Minibinder design against an Actinomycetota nucleotidyltransferase domain

This site poses a problem of mixed chemistry. Aromatic and aliphatic side chains lie among acidic and basic ones, on a surface assembled from helices, strands and loops. A binder has to cover the nonpolar parts while accommodating the charges beside them. The target is a nucleotidyltransferase domain-containing protein from Actinomycetota, and the sequence shown may be just one domain of it.

Target: MNPQQVIARRRAEQAALIARAERFAQTLAGELGVDAVVVFGSVARGDFNDCSDIDVLVVAEHLPQRALDRFAVLGDPPDPVRPVAWTPAEWRHERRRANPIAVEALEHGVWLQGPPQALDVSPDG

Starting design: SEVERVARLLDELMEEAYANFNLIDEVERILREEIAKLPPDDPDVIRLRNRTRWRISNLRKVKLMQ

In silico complex, binder last:
């Protein structure tokens, strides 16, 4: 396989993984008030392997305050989709303190929905 | 059932790990051992394993918010 064919295959593999995240995102309940859905981690960077999780950050307005209570409202993600949910206030706070998830979402993220202007995803802050 | 017992254990141990993030690795180990005792091809066991991995992974991400 020549180098151009290898690159094209990797891009197709990445697109298939992102499509699985997109199908999960379409299952999110409307009452959550989802502002953004972004794929991050190795799938977004392109350095995934056969064992990689599909990491997804969901930014939503109406989440339970406790992180443990958020699993119930995110539904039943198919393996290996691994959503984590933040409120917009949490996104702003974690971005300001350079949480690695926020940094990676800004640098390499594949944004499936959003972000709305109010979410403040500007690199300059 | 045994799946239901381990599912309740997951809920209980997630509360313990949420209260003390230093327990996450030990909680993961315990849950892996309990799930390994169950029939691996049972659809309920497969779902329990996926839910456990998701919850542990998510809690590690919550730890990063501290």

The 66-residue binder meets the target mainly through its third helix, with further contacts from its first. All structures and outcomes here are computed, and none is measured in the laboratory. Each variant carries one mutation in the binder and is compared with the incumbent, the best design up to that point.

Variant 1. V62L is predicted to improve binding. Binder Val62, in the third helix, rests against target Ala67, and leucine keeps that partner. Its extra carbon and longer reach probably cover the small nonpolar side chain more fully, although no new partner appears to confirm this. The gain comes even as binder Met14 and Glu15 lose contact with target Leu68. V62L is carried forward in the new incumbent.

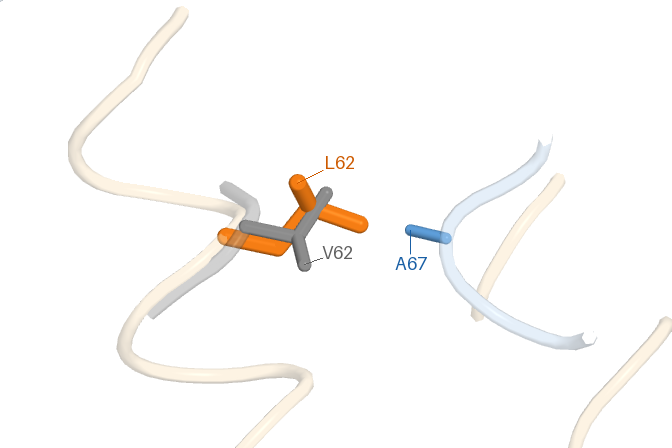
V62L beside target Ala67, with the old side chain in gray, the new one in orange and target residues in blue. The close-ups each come from a single predicted structure, whose polar contacts are dashed; some don't hold up in repeat predictions, and the text doesn't count them.

Variant 2. M65W is predicted to bind worse. Binder Met65, at the end of the third helix, lies against target Trp86, Glu90 and Glu94. Tryptophan leaves all of these for target Asn99 and Pro100, with a backbone hydrogen bond to Arg97. Nearby, binder Asn58 loses target Val84 and binder Lys61 loses target Ile101. The rigid indole apparently cannot settle where the flexible methionine does, and the neighboring packing suffers.

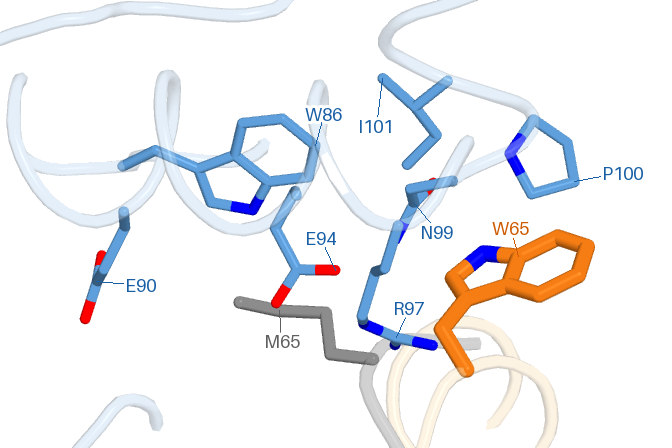
M65W with target Trp86, Glu90, Glu94, Arg97, Asn99 and Pro100.

Variant 3. L62E underperforms in silico. Glutamate still touches target Ala67, but it offers a carboxylate to a methyl group that cannot compensate for the loss of water around a charge. Farther along the helix, binder Asn50 loses its hydrogen bonds to target Pro77 and Arg82. Together with V62L, this suggests that position 62 prefers a nonpolar side chain of some length.

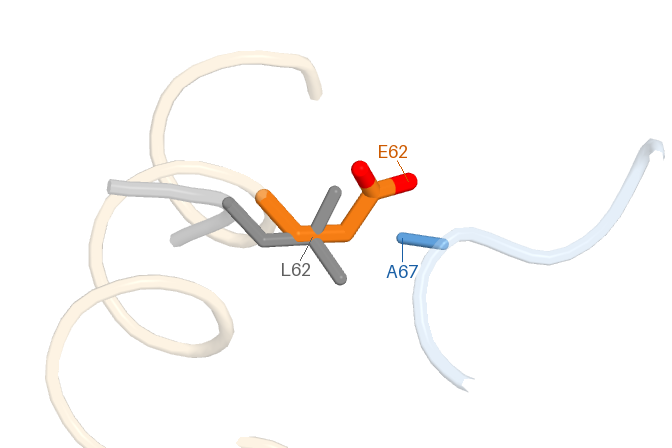
L62E next to target Ala67.

Variant 4. E15K is predicted to be strongly deleterious. Binder Glu15, in the first helix, forms a salt bridge with Arg66 in a target loop. Lysine cannot make that pair and only grazes target Leu68. The reversal probably costs twice, removing an attraction and bringing a positive charge near the arginine. A restored contact between binder Met14 and target Leu68 does not make up for it.

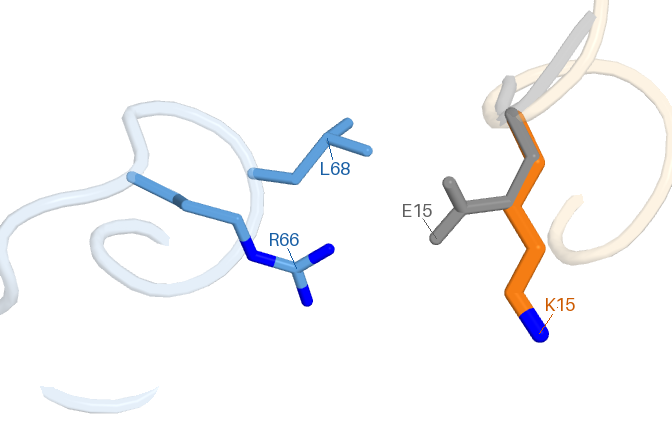
E15K with target Arg66 and Leu68.

Variant 5. L64F is predicted to impair binding. Binder Leu64, near the end of the third helix, packs against target Ile101 while its backbone hydrogen-bonds to target Arg97 and Asn99. Phenylalanine keeps all of this and also reaches target Pro100, so the contacts do not explain the decline. A flat ring may simply fit here less comfortably than a branched aliphatic group.

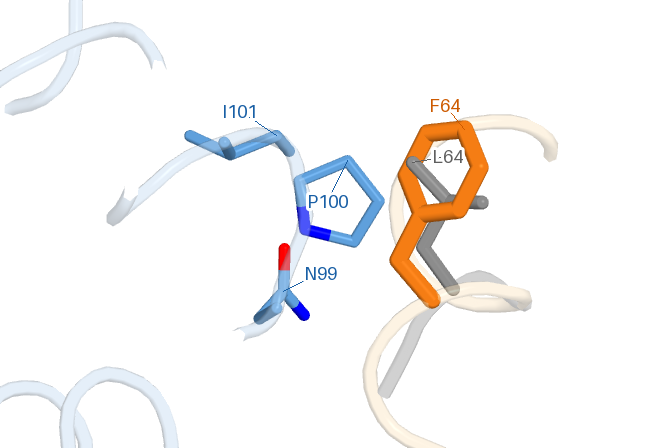
L64F alongside target Asn99, Pro100 and Ile101.

Variant 6. With Y18L, the design is predicted to bind worse. In the incumbent, Tyr18 of the binder's first helix spans target Arg66 and Leu68, whereas leucine reaches only Leu68. An aromatic ring can lie against both an arginine and an aliphatic side chain, and that breadth is probably what is missed. Binder Met14 and Glu15 regain target Leu68, but the incumbent stays ahead.

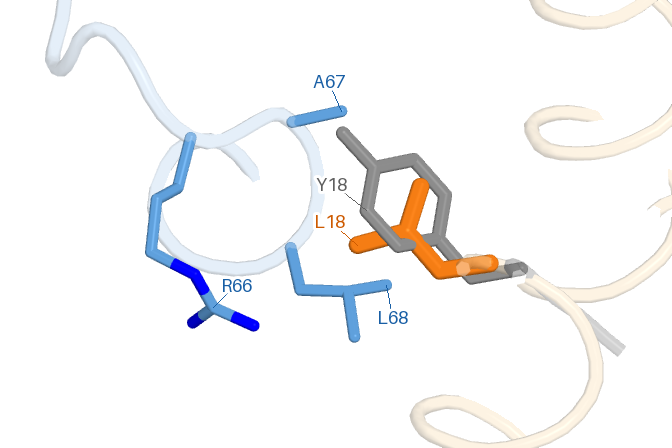
Y18L near target Arg66, Ala67 and Leu68.

Variant 7. N58V outperforms the incumbent in silico. Binder Asn58, in the middle of the third helix, sits against target Phe71 and Val84 and hydrogen-bonds to the backbone of target Pro83. Valine gives up the bond but keeps both nonpolar partners. In the first helix, binder Met14 now reaches target Phe71 and binder Tyr18 reaches target Ala67. A compact hydrocarbon seems to suit this greasy spot better than an amide, even a hydrogen-bonded one. The new incumbent carries V62L and N58V.

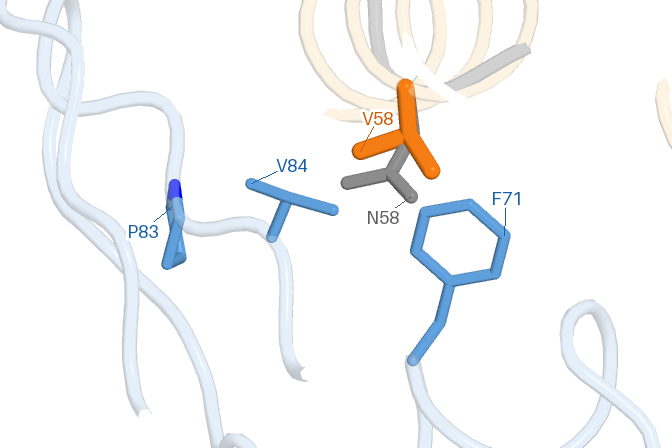
N58V with target Phe71, Pro83 and Val84.

Variant 8. L64A is predicted to be damaging. Alanine loses the leucine's packing on target Ile101 and its backbone hydrogen bonds to target Arg97 and Asn99, retaining only a faint touch on Arg97. The backbone of binder Met65 picks up a bond to that arginine instead. The leucine side chain plausibly holds this end of the helix in place. Since phenylalanine also falls short, shape appears to matter as well as bulk.

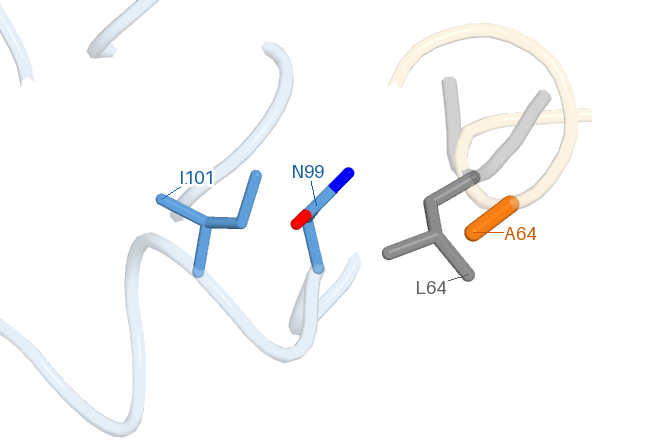
L64A near target Asn99 and Ile101.

Variant 9. S57W is predicted to bind worse. Binder Ser57, in the third helix, touches only target Arg82, and tryptophan extends this to target Phe40, Asp55 and Val84. However, binder Val58 loses target Val84, and binder Asn50 loses its hydrogen bonds to target Pro77 and Arg82. Although binder Arg53 gains a salt bridge with target Asp53, the large ring seems to win its contacts by crowding out existing ones.

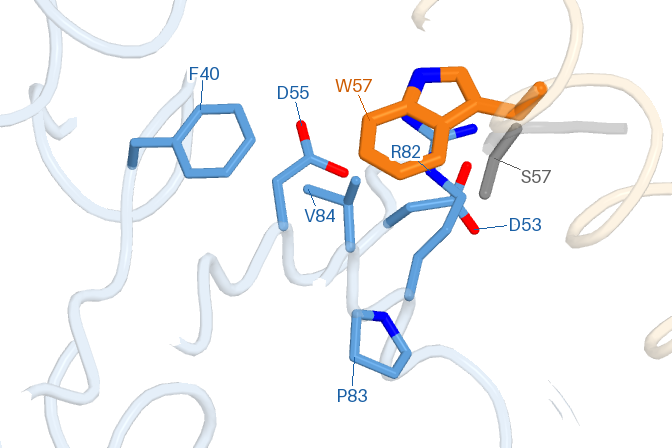
S57W among target Phe40, Asp53, Asp55, Arg82 and Val84.

Variant 10. N50I is predicted to be deleterious. Binder Asn50, earlier in the third helix, touches target Asp79 and hydrogen-bonds to target Arg82 and the backbone of Pro77. Isoleucine keeps the contact with Asp79, but its side chain can form neither bond. The contrast with N58V is useful: replacing an amide with hydrocarbon appears to pay among nonpolar neighbors, and to cost at this polar loop.

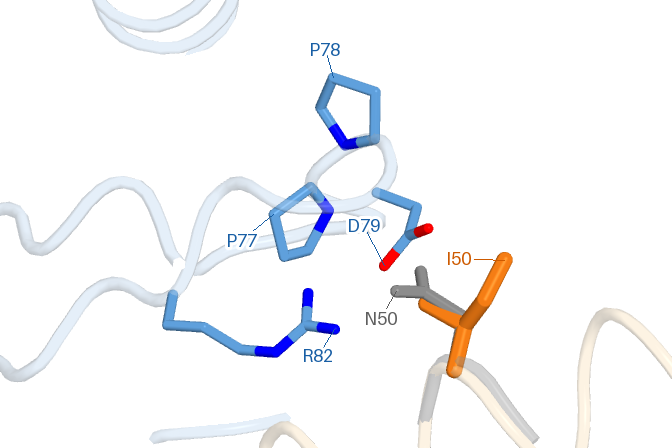
N50I with target Pro77, Pro78, Asp79 and Arg82.

Variant 11. E15A underperforms in silico. The salt bridge from binder Glu15 to target Arg66 disappears, and alanine hardly reaches target Leu68. With no other contacts changing, this is a fairly clean indication that the ion pair contributes. The penalty is smaller than for E15K, as expected if alanine only removes an attraction while lysine also adds repulsion.

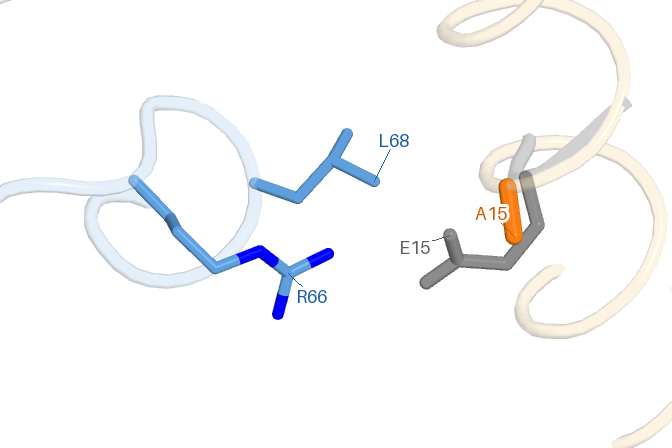
E15A beside target Arg66 and Leu68.

Variant 12. K61M is predicted to impair binding severely. Binder Lys61, in the third helix, lays its chain against target Phe40, Val84 and Ile101 and forms a salt bridge with target Asp55. Methionine, similar in shape but uncharged, keeps only Val84 and Ile101. Binder Asn50 also loses its hydrogen bonds, and new salt bridges from binder Arg53 to target Asp53 and Asp79 bring no rescue. The lysine's charge appears central to its role.

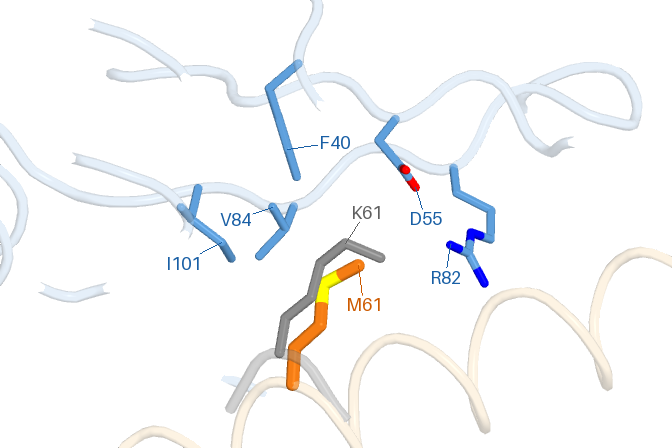
K61M with target Phe40, Asp55, Val84 and Ile101.

Variant 13. L59P is predicted to bind much worse. Binder Leu59 only brushes target Leu68, and proline makes no consistent contact, so little direct packing is at stake. The likelier cause is the backbone: proline lacks an amide hydrogen and tends to bend a helix, here the one carrying most of the interface. Consistent with a distortion, binder Asn50 loses target Asp79 and Arg82, and the contacts of the first helix rearrange.

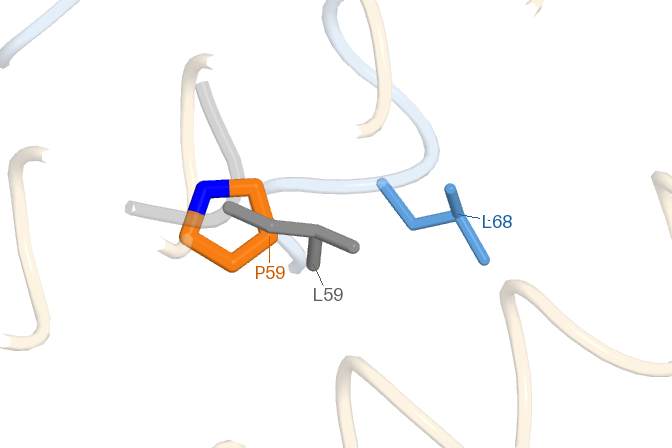
L59P near target Leu68.

Variant 14. K61F is predicted to be highly damaging. Phenylalanine retains only target Ile101, giving up the lysine's packing on target Phe40 and Val84 and its salt bridge with Asp55. Binder Leu64 loses its own contact with target Ile101 as well. Both a flexible and an aromatic nonpolar replacement fare far worse than lysine, which suggests that hydrophobic surface cannot stand in for the ion pair.

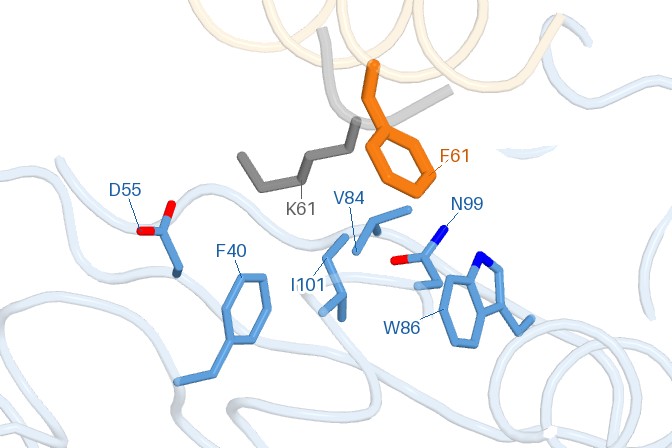
K61F among target Phe40, Asp55, Val84 and Ile101.

Variant 15. V58L underperforms by a wide margin in silico. Binder Val58 touches target Phe71 and Val84, but leucine keeps only Val84. The contacts that arrived with N58V, binder Met14 on target Phe71 and binder Tyr18 on target Ala67, also vanish. The space seems to be tightly sized, so that a longer side chain disturbs the seating of both helices. The same valine-to-leucine exchange is favored at position 62, which shows how local such preferences are.

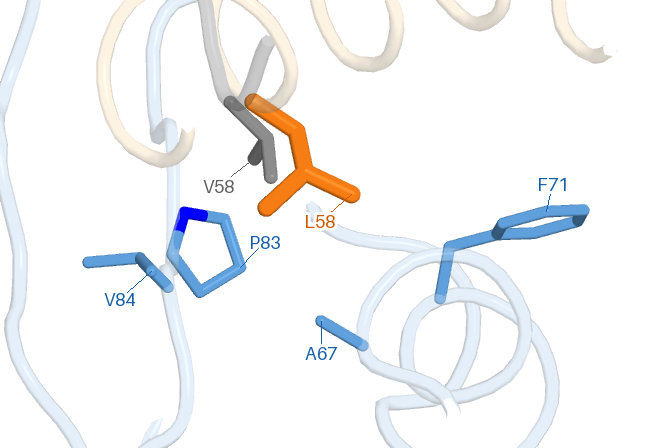
V58L with target Ala67, Phe71, Pro83 and Val84.

Variant 16. W54D is predicted to be severely deleterious. Binder Trp54, in the third helix, nestles among target Phe71, Leu74, Pro77, Arg82 and Pro83, and hydrogen-bonds to the backbone of Pro83. With aspartate, the prediction settles on no reliable arrangement of the complex, so new contacts cannot be described. A short, charged side chain presumably leaves this largely nonpolar pocket unfilled and removes a main anchor.

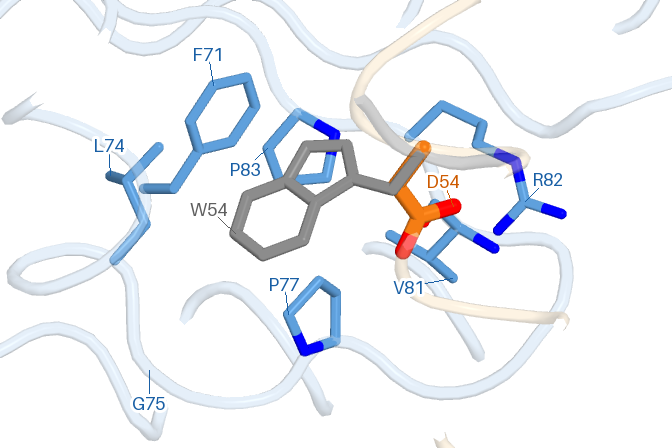
W54D, with the variant overlaid on the earlier design's pose, among target Phe71, Leu74, Pro77, Arg82 and Pro83.

Variant 17. E15W is predicted to bind worse. Tryptophan packs against target Arg66 and Leu68, and binder Met14 also gains Leu68, but the glutamate's salt bridge with Arg66 is gone. The added packing seems not to repay that loss. As with alanine, this neutral replacement does less harm than lysine, supporting a preference for negative charge at position 15.

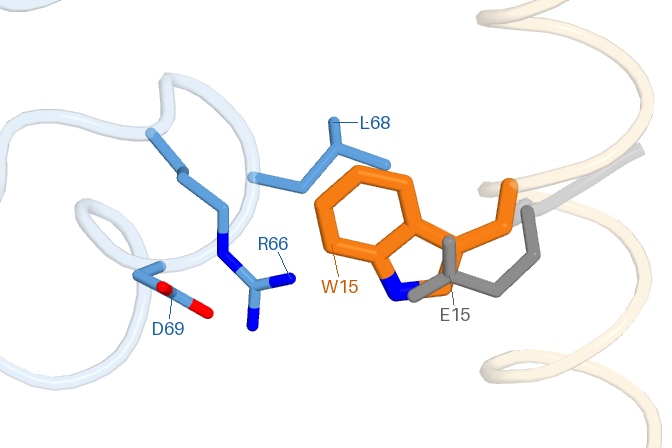
E15W with target Arg66, Leu68 and Asp69.

The best design overall is variant 7, which combines V62L and N58V. It is predicted to bind far better than the starting design, and its interface is modelled with confidence.

Final design: SEVERVARLLDELMEEAYANFNLIDEVERILREEIAKLPPDDPDVIRLRNRTRWRISVLRKLKLMQ

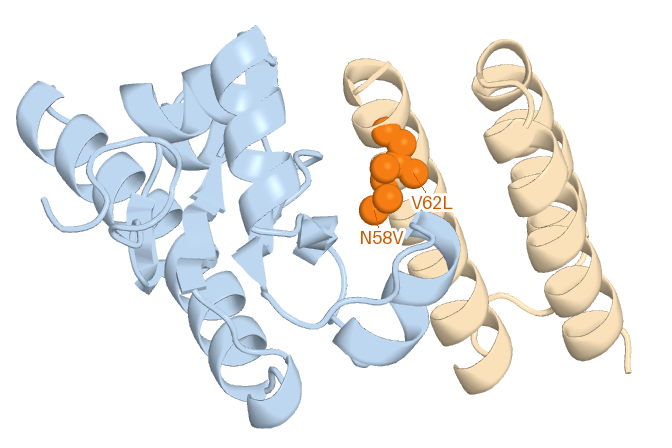
The whole final complex, with the target in pale blue, the binder in pale orange and the side chains that differ from the start as orange spheres.

The predictions favor an unbroken third helix with a closely fitted nonpolar core. Binder position 54 wants a large aromatic anchor, here tryptophan, in the pocket around target Phe71, Leu74 and Pro83. Position 58 wants a compact valine against target Phe71 and Val84, while position 62 benefits from leucine's reach toward target Ala67. At the helix end, binder Leu64 on target Ile101 and binder Met65 on target Trp86 are preferred to the alternatives tried. In the first helix, tyrosine at position 18 is favored over leucine beside target Leu68.

Around that core, the predictions favor matched polar partners: lysine at binder position 61 for target Asp55, glutamate at 15 for target Arg66, and asparagine at 50 for target Arg82 and the Pro77 backbone. They disfavor trading any of these for hydrophobic bulk, placing positive charge at 15, or putting a carboxylate at 54 or 62. They also argue against proline within the third helix, leucine at 58, and large rings at 57, 61, 64 or 65. On this surface, a side chain of the right size and charge is expected to do more than one that simply touches more of the target.